The site on this oxt-like xylosyltransferase from Mytilus posed a problem of mixed chemistry. A strand rich in branched hydrocarbon side chains lay beside a short helix, with acidic and basic residues around both, so a binder had to cover a greasy surface while accommodating the neighbouring charges. All structures and binding outcomes here were computed, and none has been measured.

The target sequence: MNPDVSPTAAVSCLIKTCQNGNCVNDSCQCTPNYAGDYCQKAYSLSGCYWNDLPVELIIPLITPQICVDACIKGSYEYAGLRIGYRCKCGTNISDPFQAAMSACDVDCNGDSAYKCGGAQAMSIYHIV

The starting nanobody: QVQLVESGGGLVQPGGSLRLSCAASGSRFRLNYMGWYRQAPGEQRESVASMYPFGLTTYADSVKGRFTISRDNAKNTVALQMNSLKPEDTAVYYCHAVFKDDDEADDYWGQGTQVTVSS

Modelled complex:
Amino acid sequence: MNPDVSPTAAVSCLIKTCQNGNCVNDSCQCTPNYAGDYCQKAYSLSGCYWNDLPVELIIPLITPQICVDACIKGSYEYAGLRIGYRCKCGTNISDPFQAAMSACDVDCNGDSAYKCGGAQAMSIYHIV
Amino acid sequence: QVQLVESGGGLVQPGGSLRLSCAASGSRFRLNYMGWYRQAPGEQRESVASMYPFGLTTYADSVKGRFTISRDNAKNTVALQMNSLKPEDTAVYYCHAVFKDDDEADDYWGQGTQVTVSS
């Protein structure tokens, strides 16, 4: 027997209220520098760092927004991007070791309009 | 080794629905990527729906609101519910997974399942 009862449908724009964005096609379209399912979190680029973050995620078509959204879902306060496809999450940057922004010069695989760290340095975003 | 087996394709009339399923064997999928691509004859393979870690999902603009990706980590499966199907959705649909192994990401593809939307 194959139960045909689907899980509850995604929250419709008729009832979904986005904090810093607009609901389109049952998802929030966030204004710049906001993220999360309801655009409830602000985020900003903290800089380019030689530091690492402890939790790595594989996101083949990465953008800063997708990495930030993933780290928010994991309950992390920092999202870092490296080598154009690596997303890392963490709760803090221990002993920050900042790099020049030119060290974070690799385009994001998901959107070349953005930089996603460098070969060795990480573009790190702070999520509030 | 990881093997991906798709099922659920077929012929359907415009406006109809299909549910694709992809079962993965061999690996745990937490913190890994699974998703669906499609390829029509003479076209490049395109991403349709993606399931990222922690339950984050993304969709191609052409399918938003009509397709829903879901994942069952206990069964190592990912599914694609396709509603309000259109003739332009006709393609071979491929399950795609990327697993991290020893600091390298290895990608795996299923054999594909045909979806045909025709009156």
């Amino acid at each position: 027997m194959n139960p045909d009862v689907s899980p509850t449908a995604a929250v419709s724009c008729l009832i979904k209220t986005c904090q810093n964005g607009n609901c389109v096609n049952d998802s929030c379209q966030c204004t710049p520098n906001y993220a999360g399912d309801y655009c409830q979190k602000a985020y900003s680029l903290s800089g380019c760092y030689w530091n690492d973050l402890p939790v790595e995620l594989i996101i083949p078509l990465i953008t800063p927004q997708i990495c930030v959204d993933a780290c928010i879902k994991g309950s992390y306060e920092y999202a870092g991007l490296r080598i154009g496809y690596r997303c890392k999450c963490g709760t803090n940057i221990s002993d920050p070791f900042q790099a020049a922004m030119s060290a974070c010069d690799v385009d994001c695989n998901g959107d070349s309009a953005y930089k996603c760290g460098g070969a060795q340095a990480m573009s790190i975003y702070h999520i509030v | 080794q990881v093997q991906l087996v798709e099922s659920g394709g077929g012929l359907v009339q415009p406006g109809g629905s299909l549910r694709l399923s992809c079962a993965a064997s061999g690996s745990r999928f937490r913190l890994n990527y699974m998703g669906w691509y499609r390829q029509a004859p003479g076209e490049q393979r395109e991403s349709v729906a993606s399931m990222y870690p922690f339950g984050l999902t993304t969709y191609a603009d052409s399918v938003k609101g009509r397709f829903t990706i879901s994942r069952d980590n206990a069964k190592n499966t990912v599914a694609l519910q396709m509603n309000s199907l259109k003739p332009e959705d006709t393609a071979v649909y491929y399950c795609h997974a990327v697993f991290k192994d020893d600091d390298e990401a290895d990608d795996y593809w299923g054999q594909g399942t045909q979806v045909t939307v025709s009156s």

Numbering runs sequentially along each chain, without an antibody scheme. In the starting model, the binder's CDR2 covered both elements: Y52 lay against target I59 and I66, P53 against L57, F54 between L57 and the helix, and L56 along the helix itself. From CDR1, Y33 met target P60. In CDR3, V98 and K100 rested on target I58, and K100 also formed a salt bridge with target E56.

The first design combined T58Y in CDR2 with D103W in CDR3, a predicted downgrade to binding. Binder T58 had only grazed target I66, while D103 had made a backbone hydrogen bond to target R86. The variant could not be placed reliably on the target. Either large ring may have been hard to accommodate, and neither was kept.

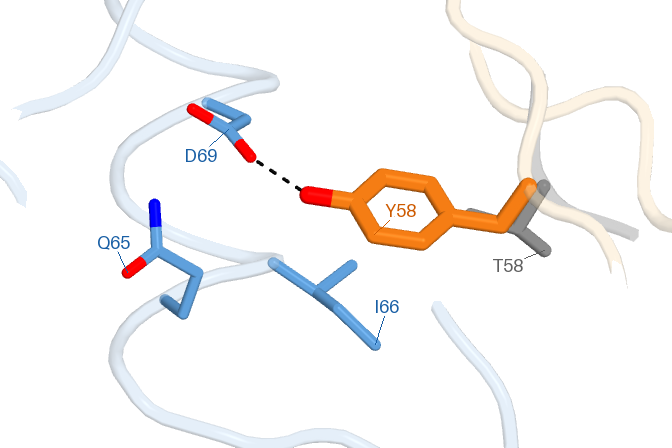
T58Y near target Q65, I66 and D69, with the old side chain gray, the new one orange and target residues blue. The close-ups each come from a single predicted structure, whose polar contacts are dashed; the description keeps to bonds found in a majority of the models.

With P53A and L56F, both in CDR2, modelled binding moved upward. Binder A53 still touched target L57, and F56 covered the same helix residues as the leucine had: I66, D69, A70 and K73. The pose shifted, taking binder Y52 off target I66 and binder K100 off target I58. A broader ring plausibly fitted the helix better, though removing the proline may also have let the loop settle. This became the best design so far.

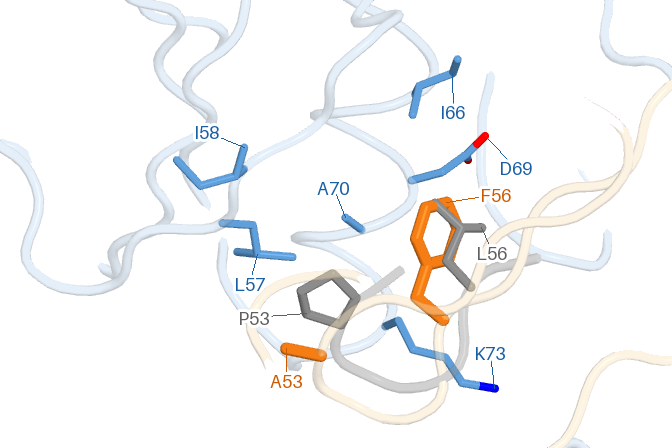
L56F and P53A with target L57, I58, I66, D69, A70 and K73.

The computed effect of F54L with G55L was strongly unfavorable, and both were dropped. Binder F54 had been nestled among target V55, L57, K73, G74 and Y76, where strand and helix meet, while G55 only brushed K73. No dependable pose emerged. Leucine might have filled the ring's space poorly, or a bulky hydrophobe might have been awkward at the glycine's place in the turn.

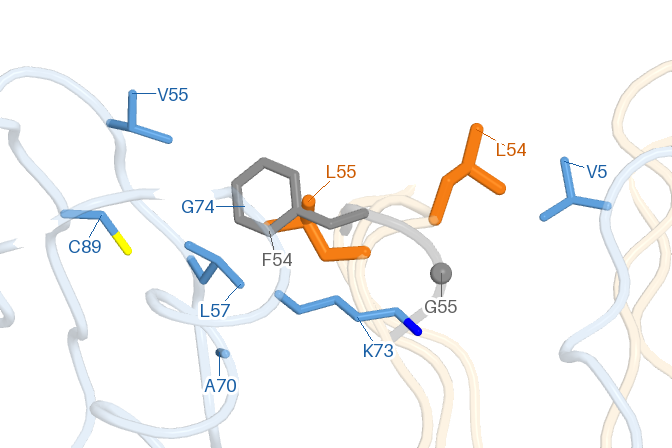
F54L and G55L laid onto the earlier design's pose, near target V55, L57, A70, K73 and G74.

Next came T58L, K100L and D106Y, which left predicted affinity about flat. Binder L58 made fuller contact with target I66. At binder position 100, leucine gave up the salt bridge to target E56, but escaped the like charge of target R86 and settled against I58. Binder Y106 found no steady partner, and A53 lost target L57. Gains and losses may have cancelled, and the changes were not kept.

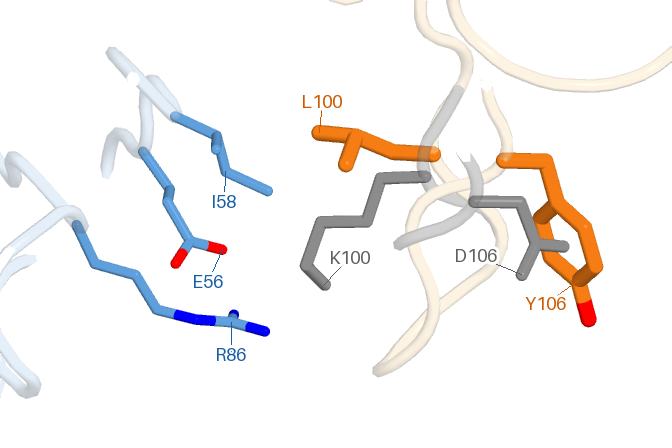
K100L and D106Y with target E56, I58 and R86.

Y52D with F56Y amounted to a large downgrade in predicted binding. Binder Y52 had rested on target I59, and F56 on the helix. The complex could no longer be modelled with confidence. Both changes brought polar groups to largely nonpolar contacts, and a carboxylate against isoleucine looked especially costly, although the pairing left the cause open. Both were discarded.

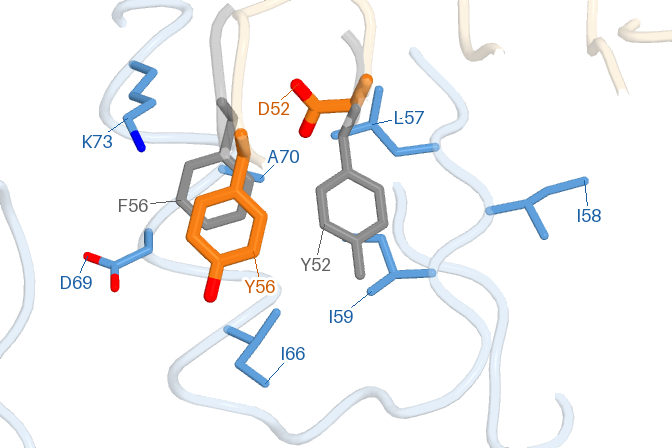
F56Y and Y52D with target L57, I59, I66, D69, A70 and K73.

After A53F and F56S, modelled binding moved sharply downward. Binder A53 had sat against target L57, and F56 had spanned the helix from I66 to K73. The variant had no trustworthy pose. Serine could cover little of that helix face, while phenylalanine at 53 may have crowded the strand, so the best design so far stood.

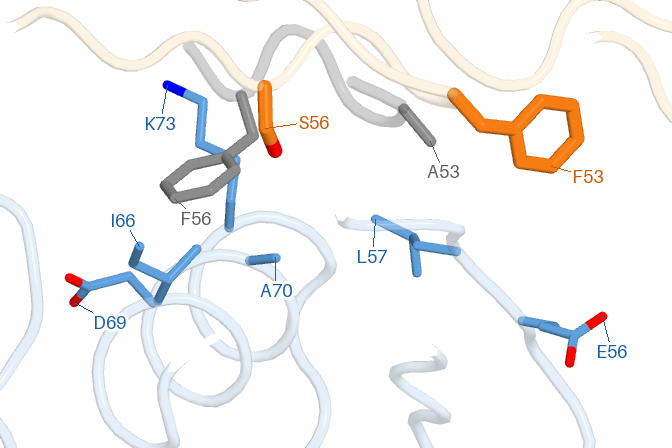
F56S and A53F laid onto the earlier design's pose, near target L57, I66, A70 and K73.

Y33S in CDR1 together with Y52D had a strongly unfavorable computed effect. The binder's two tyrosines had covered adjacent target residues, P60 and I59 respectively, and without them the placement was uncertain. Y52D had now appeared in two large losses, which raised suspicion of it without isolating it. Neither change was retained.

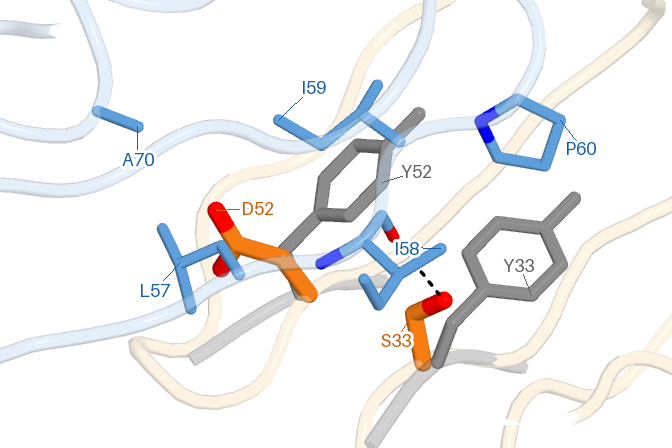
Y52D and Y33S with target L57, I58, I59, P60 and A70.

For Y33S, G55D and A105D, predicted affinity went up by a large margin. Binder S33 gave up target P60, and D55 only skimmed target K73. In CDR3, D105, where alanine had made no steady contact, lay against target I58 and formed a salt bridge with R86. The pose shifted: binder Y52 gained target L57, while K100 moved away from R86 and traded its E56 salt bridge for a hydrogen bond to that residue's backbone and contact with I58.

Improved electrostatics near target R86 was one plausible explanation, but the three changes shared the credit, and all were carried forward. That Y33S was tolerated here also pointed to Y52D as the likelier cause of the preceding loss.

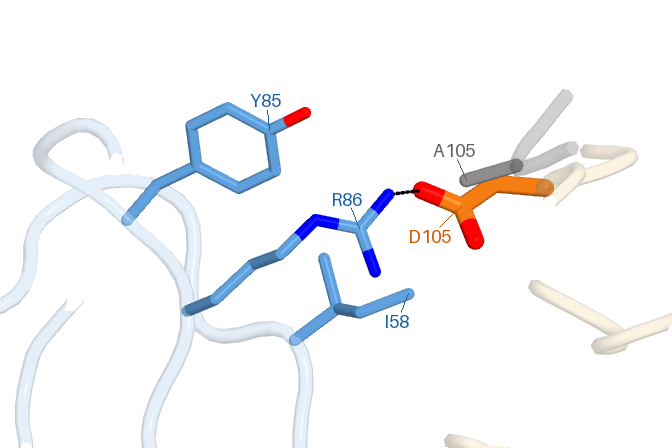
A105D with target I58, Y85 and R86.

The set Y52F, F54Y, D55E and D105E was modelled as a large downgrade and set aside. Each change was conservative, yet no convincing pose was found. Binder Y52, on target L57 and I59, lost a hydroxyl, while F54 gained one in its mostly nonpolar niche. Both acids, near target K73 and R86, grew longer. The rings may have needed a precise fit, but the causes could not be separated.

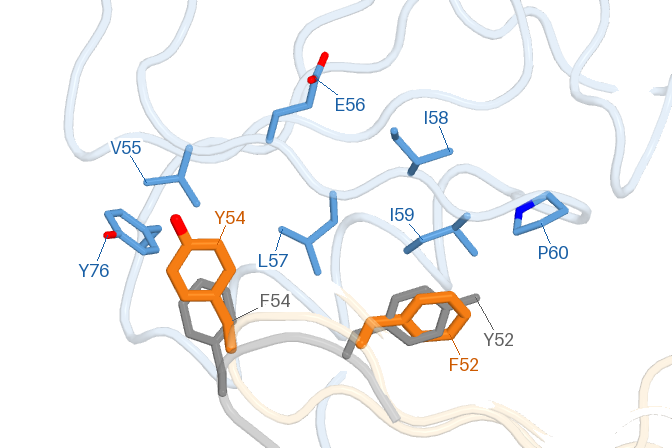
F54Y and Y52F laid onto the earlier design's pose, near target V55, L57, I59 and Y76.

With T57P, Y59R and D105E, computed binding moved neither up nor down to any clear degree. Binder E105 preserved the contact with target I58 and the R86 salt bridge, adding a hydrogen bond to Y85. Binder P57 stayed free of the target, R59 grazed target N25, and binder G65 formed a backbone hydrogen bond with N25. Nothing was kept, but glutamate at 105 now seemed an unlikely cause of the previous drop.

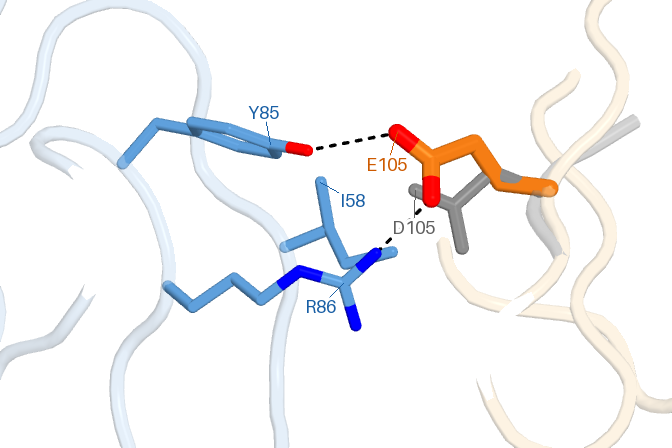
D105E with target I58, Y85 and R86.

The predicted effect of Y52L, K100A and E104D was strongly unfavorable. Binder Y52 had covered target L57 and I59, K100 had engaged I58 and the E56 backbone, and E104 had no steady partner. The variant's position could not be established. Shrinking both strand-facing side chains probably left too much of the strand uncovered, and the changes were dropped.

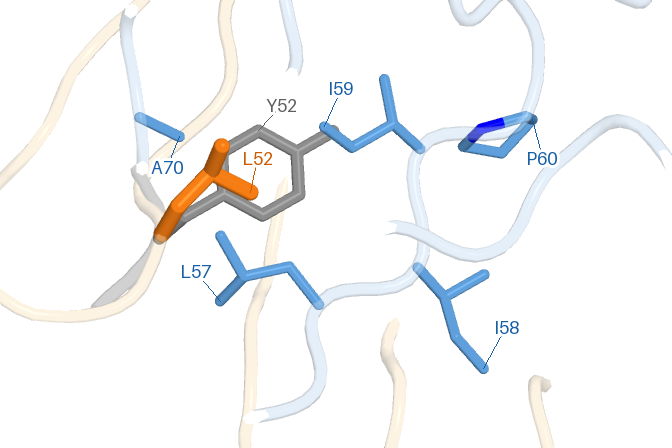
Y52L with target L57, I58, I59, P60 and A70.

T58L, K100L, D106Y and D107H together raised predicted affinity. Binder L58 reached target I66, and L100 kept the contact with target I58 while losing the hydrogen bond to the E56 backbone. Binder R30 now bonded to that backbone, F56 extended to target I59, and D103 made a backbone hydrogen bond to target R86. Neither Y106 nor H107 touched the target steadily.

Three of these changes had been neutral as a group earlier. This time binder K100 had no salt bridge to lose, which might explain the difference, but D107H and the altered background could also have mattered. All four entered the best design so far.

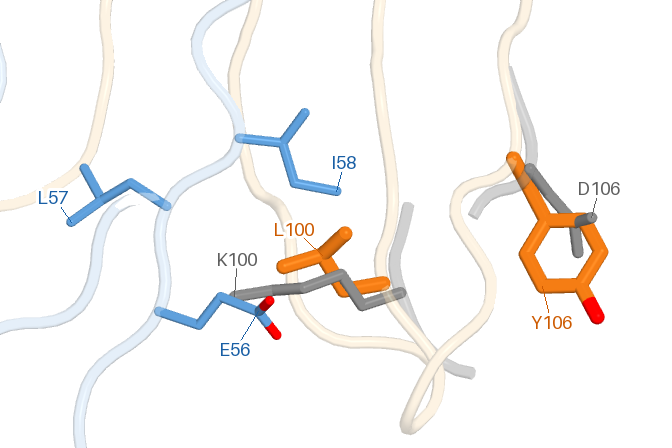
K100L and D106Y with target E56, L57 and I58.

F56Y with D103N came out as a predicted downgrade. Binder Y56 touched the same target residues as the phenylalanine, and N103 preserved the backbone hydrogen bond to target R86. However, binder Y52 lost target L57, and binder L58 lost target I66. The added hydroxyl may have nudged CDR2, or losing an acid near R86 may have hurt. Neither change was kept.

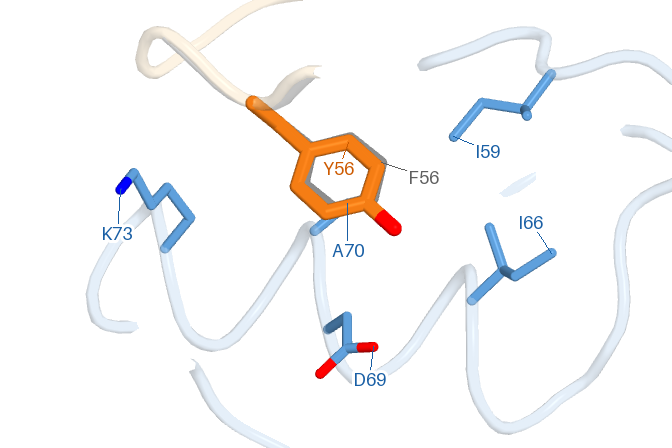
F56Y with target I59, I66, D69, A70 and K73.

Modelled binding stayed about level after F29S, D102G and E104D. Binder positions 29, in CDR1, and 104 made no steady contact before or after. Binder D102 had brushed target E56 and R86, and glycine brushed only E56. These side chains appeared peripheral, and the changes were not adopted.

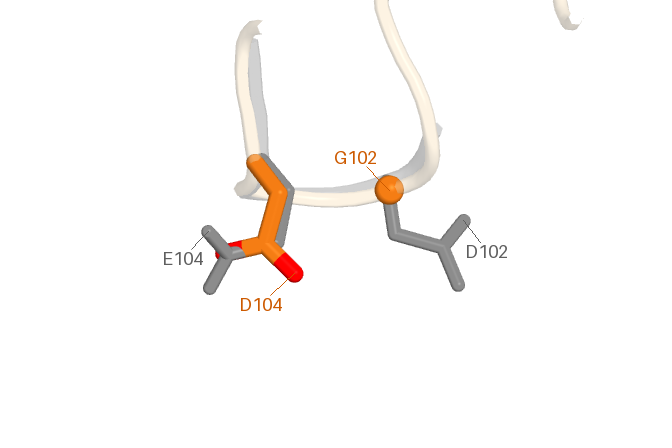
D102G and E104D, with no target residue close enough to be drawn.

Y52R, D55Y, F56S and D105T had a strongly unfavorable computed effect. Binder Y52 and F56 had covered the target's strand and helix, D55 had come to rest on target T8, and D105 lay on target I58. No credible pose remained. Replacing two central rings with a charged and a small polar residue was the likeliest cause, and none of the changes was kept.

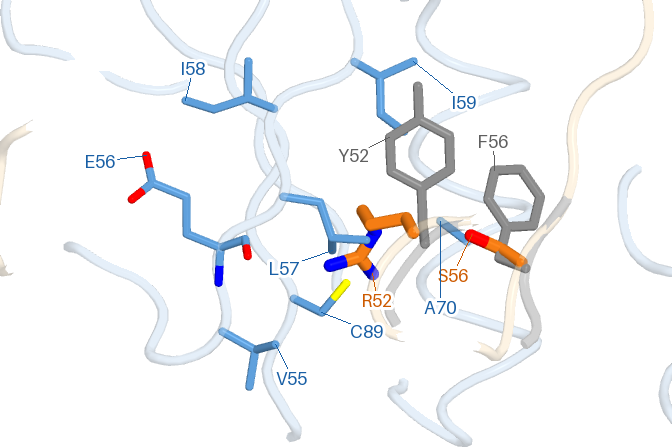
Y52R and F56S laid onto the earlier design's pose, near target V55, L57, I59 and A70.

The best design overall carried Y33S, P53A, G55D, L56F, T58L, K100L, A105D, D106Y and D107H. Its interface was modelled with confidence, and it was predicted to bind far better than the start.

Its sequence: QVQLVESGGGLVQPGGSLRLSCAASGSRFRLNSMGWYRQAPGEQRESVASMYAFDFTLYADSVKGRFTISRDNAKNTVALQMNSLKPEDTAVYYCHAVFLDDDEDYHYWGQGTQVTVSS

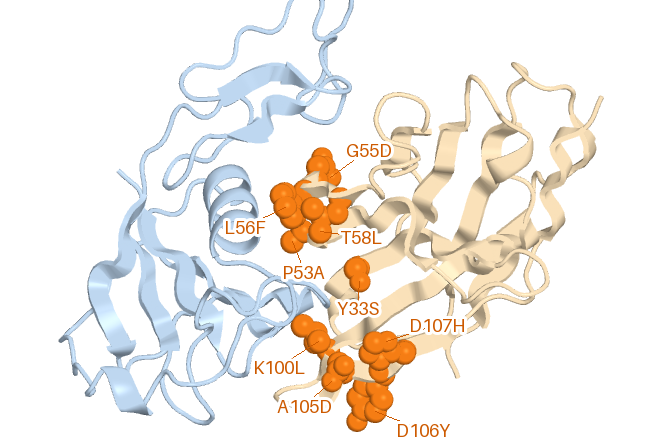
The whole final complex, with the target pale blue, the binder pale orange and side chains that differ from the start as orange spheres.

The predictions favored a binder that covered the target's strand and helix with CDR2 aromatics: tyrosine at 52 on target L57 and I59, phenylalanine at 54 between the two elements, and phenylalanine at 56 along the helix. Leucines at binder 58 and 100 suited target I66 and I58, while binder R30 and N32 bonded to the strand's backbone. An acid at binder 105 suited the region by target I58 and R86, although its salt bridge was not evident in the final model.

The predictions argued against replacing binder Y52 or F54, putting serine or tyrosine at 56, or adding large rings at 53, 58 or 103. Every design that did so was modelled to bind worse, but each carried other changes, so these cautions remain inferences about the individual positions.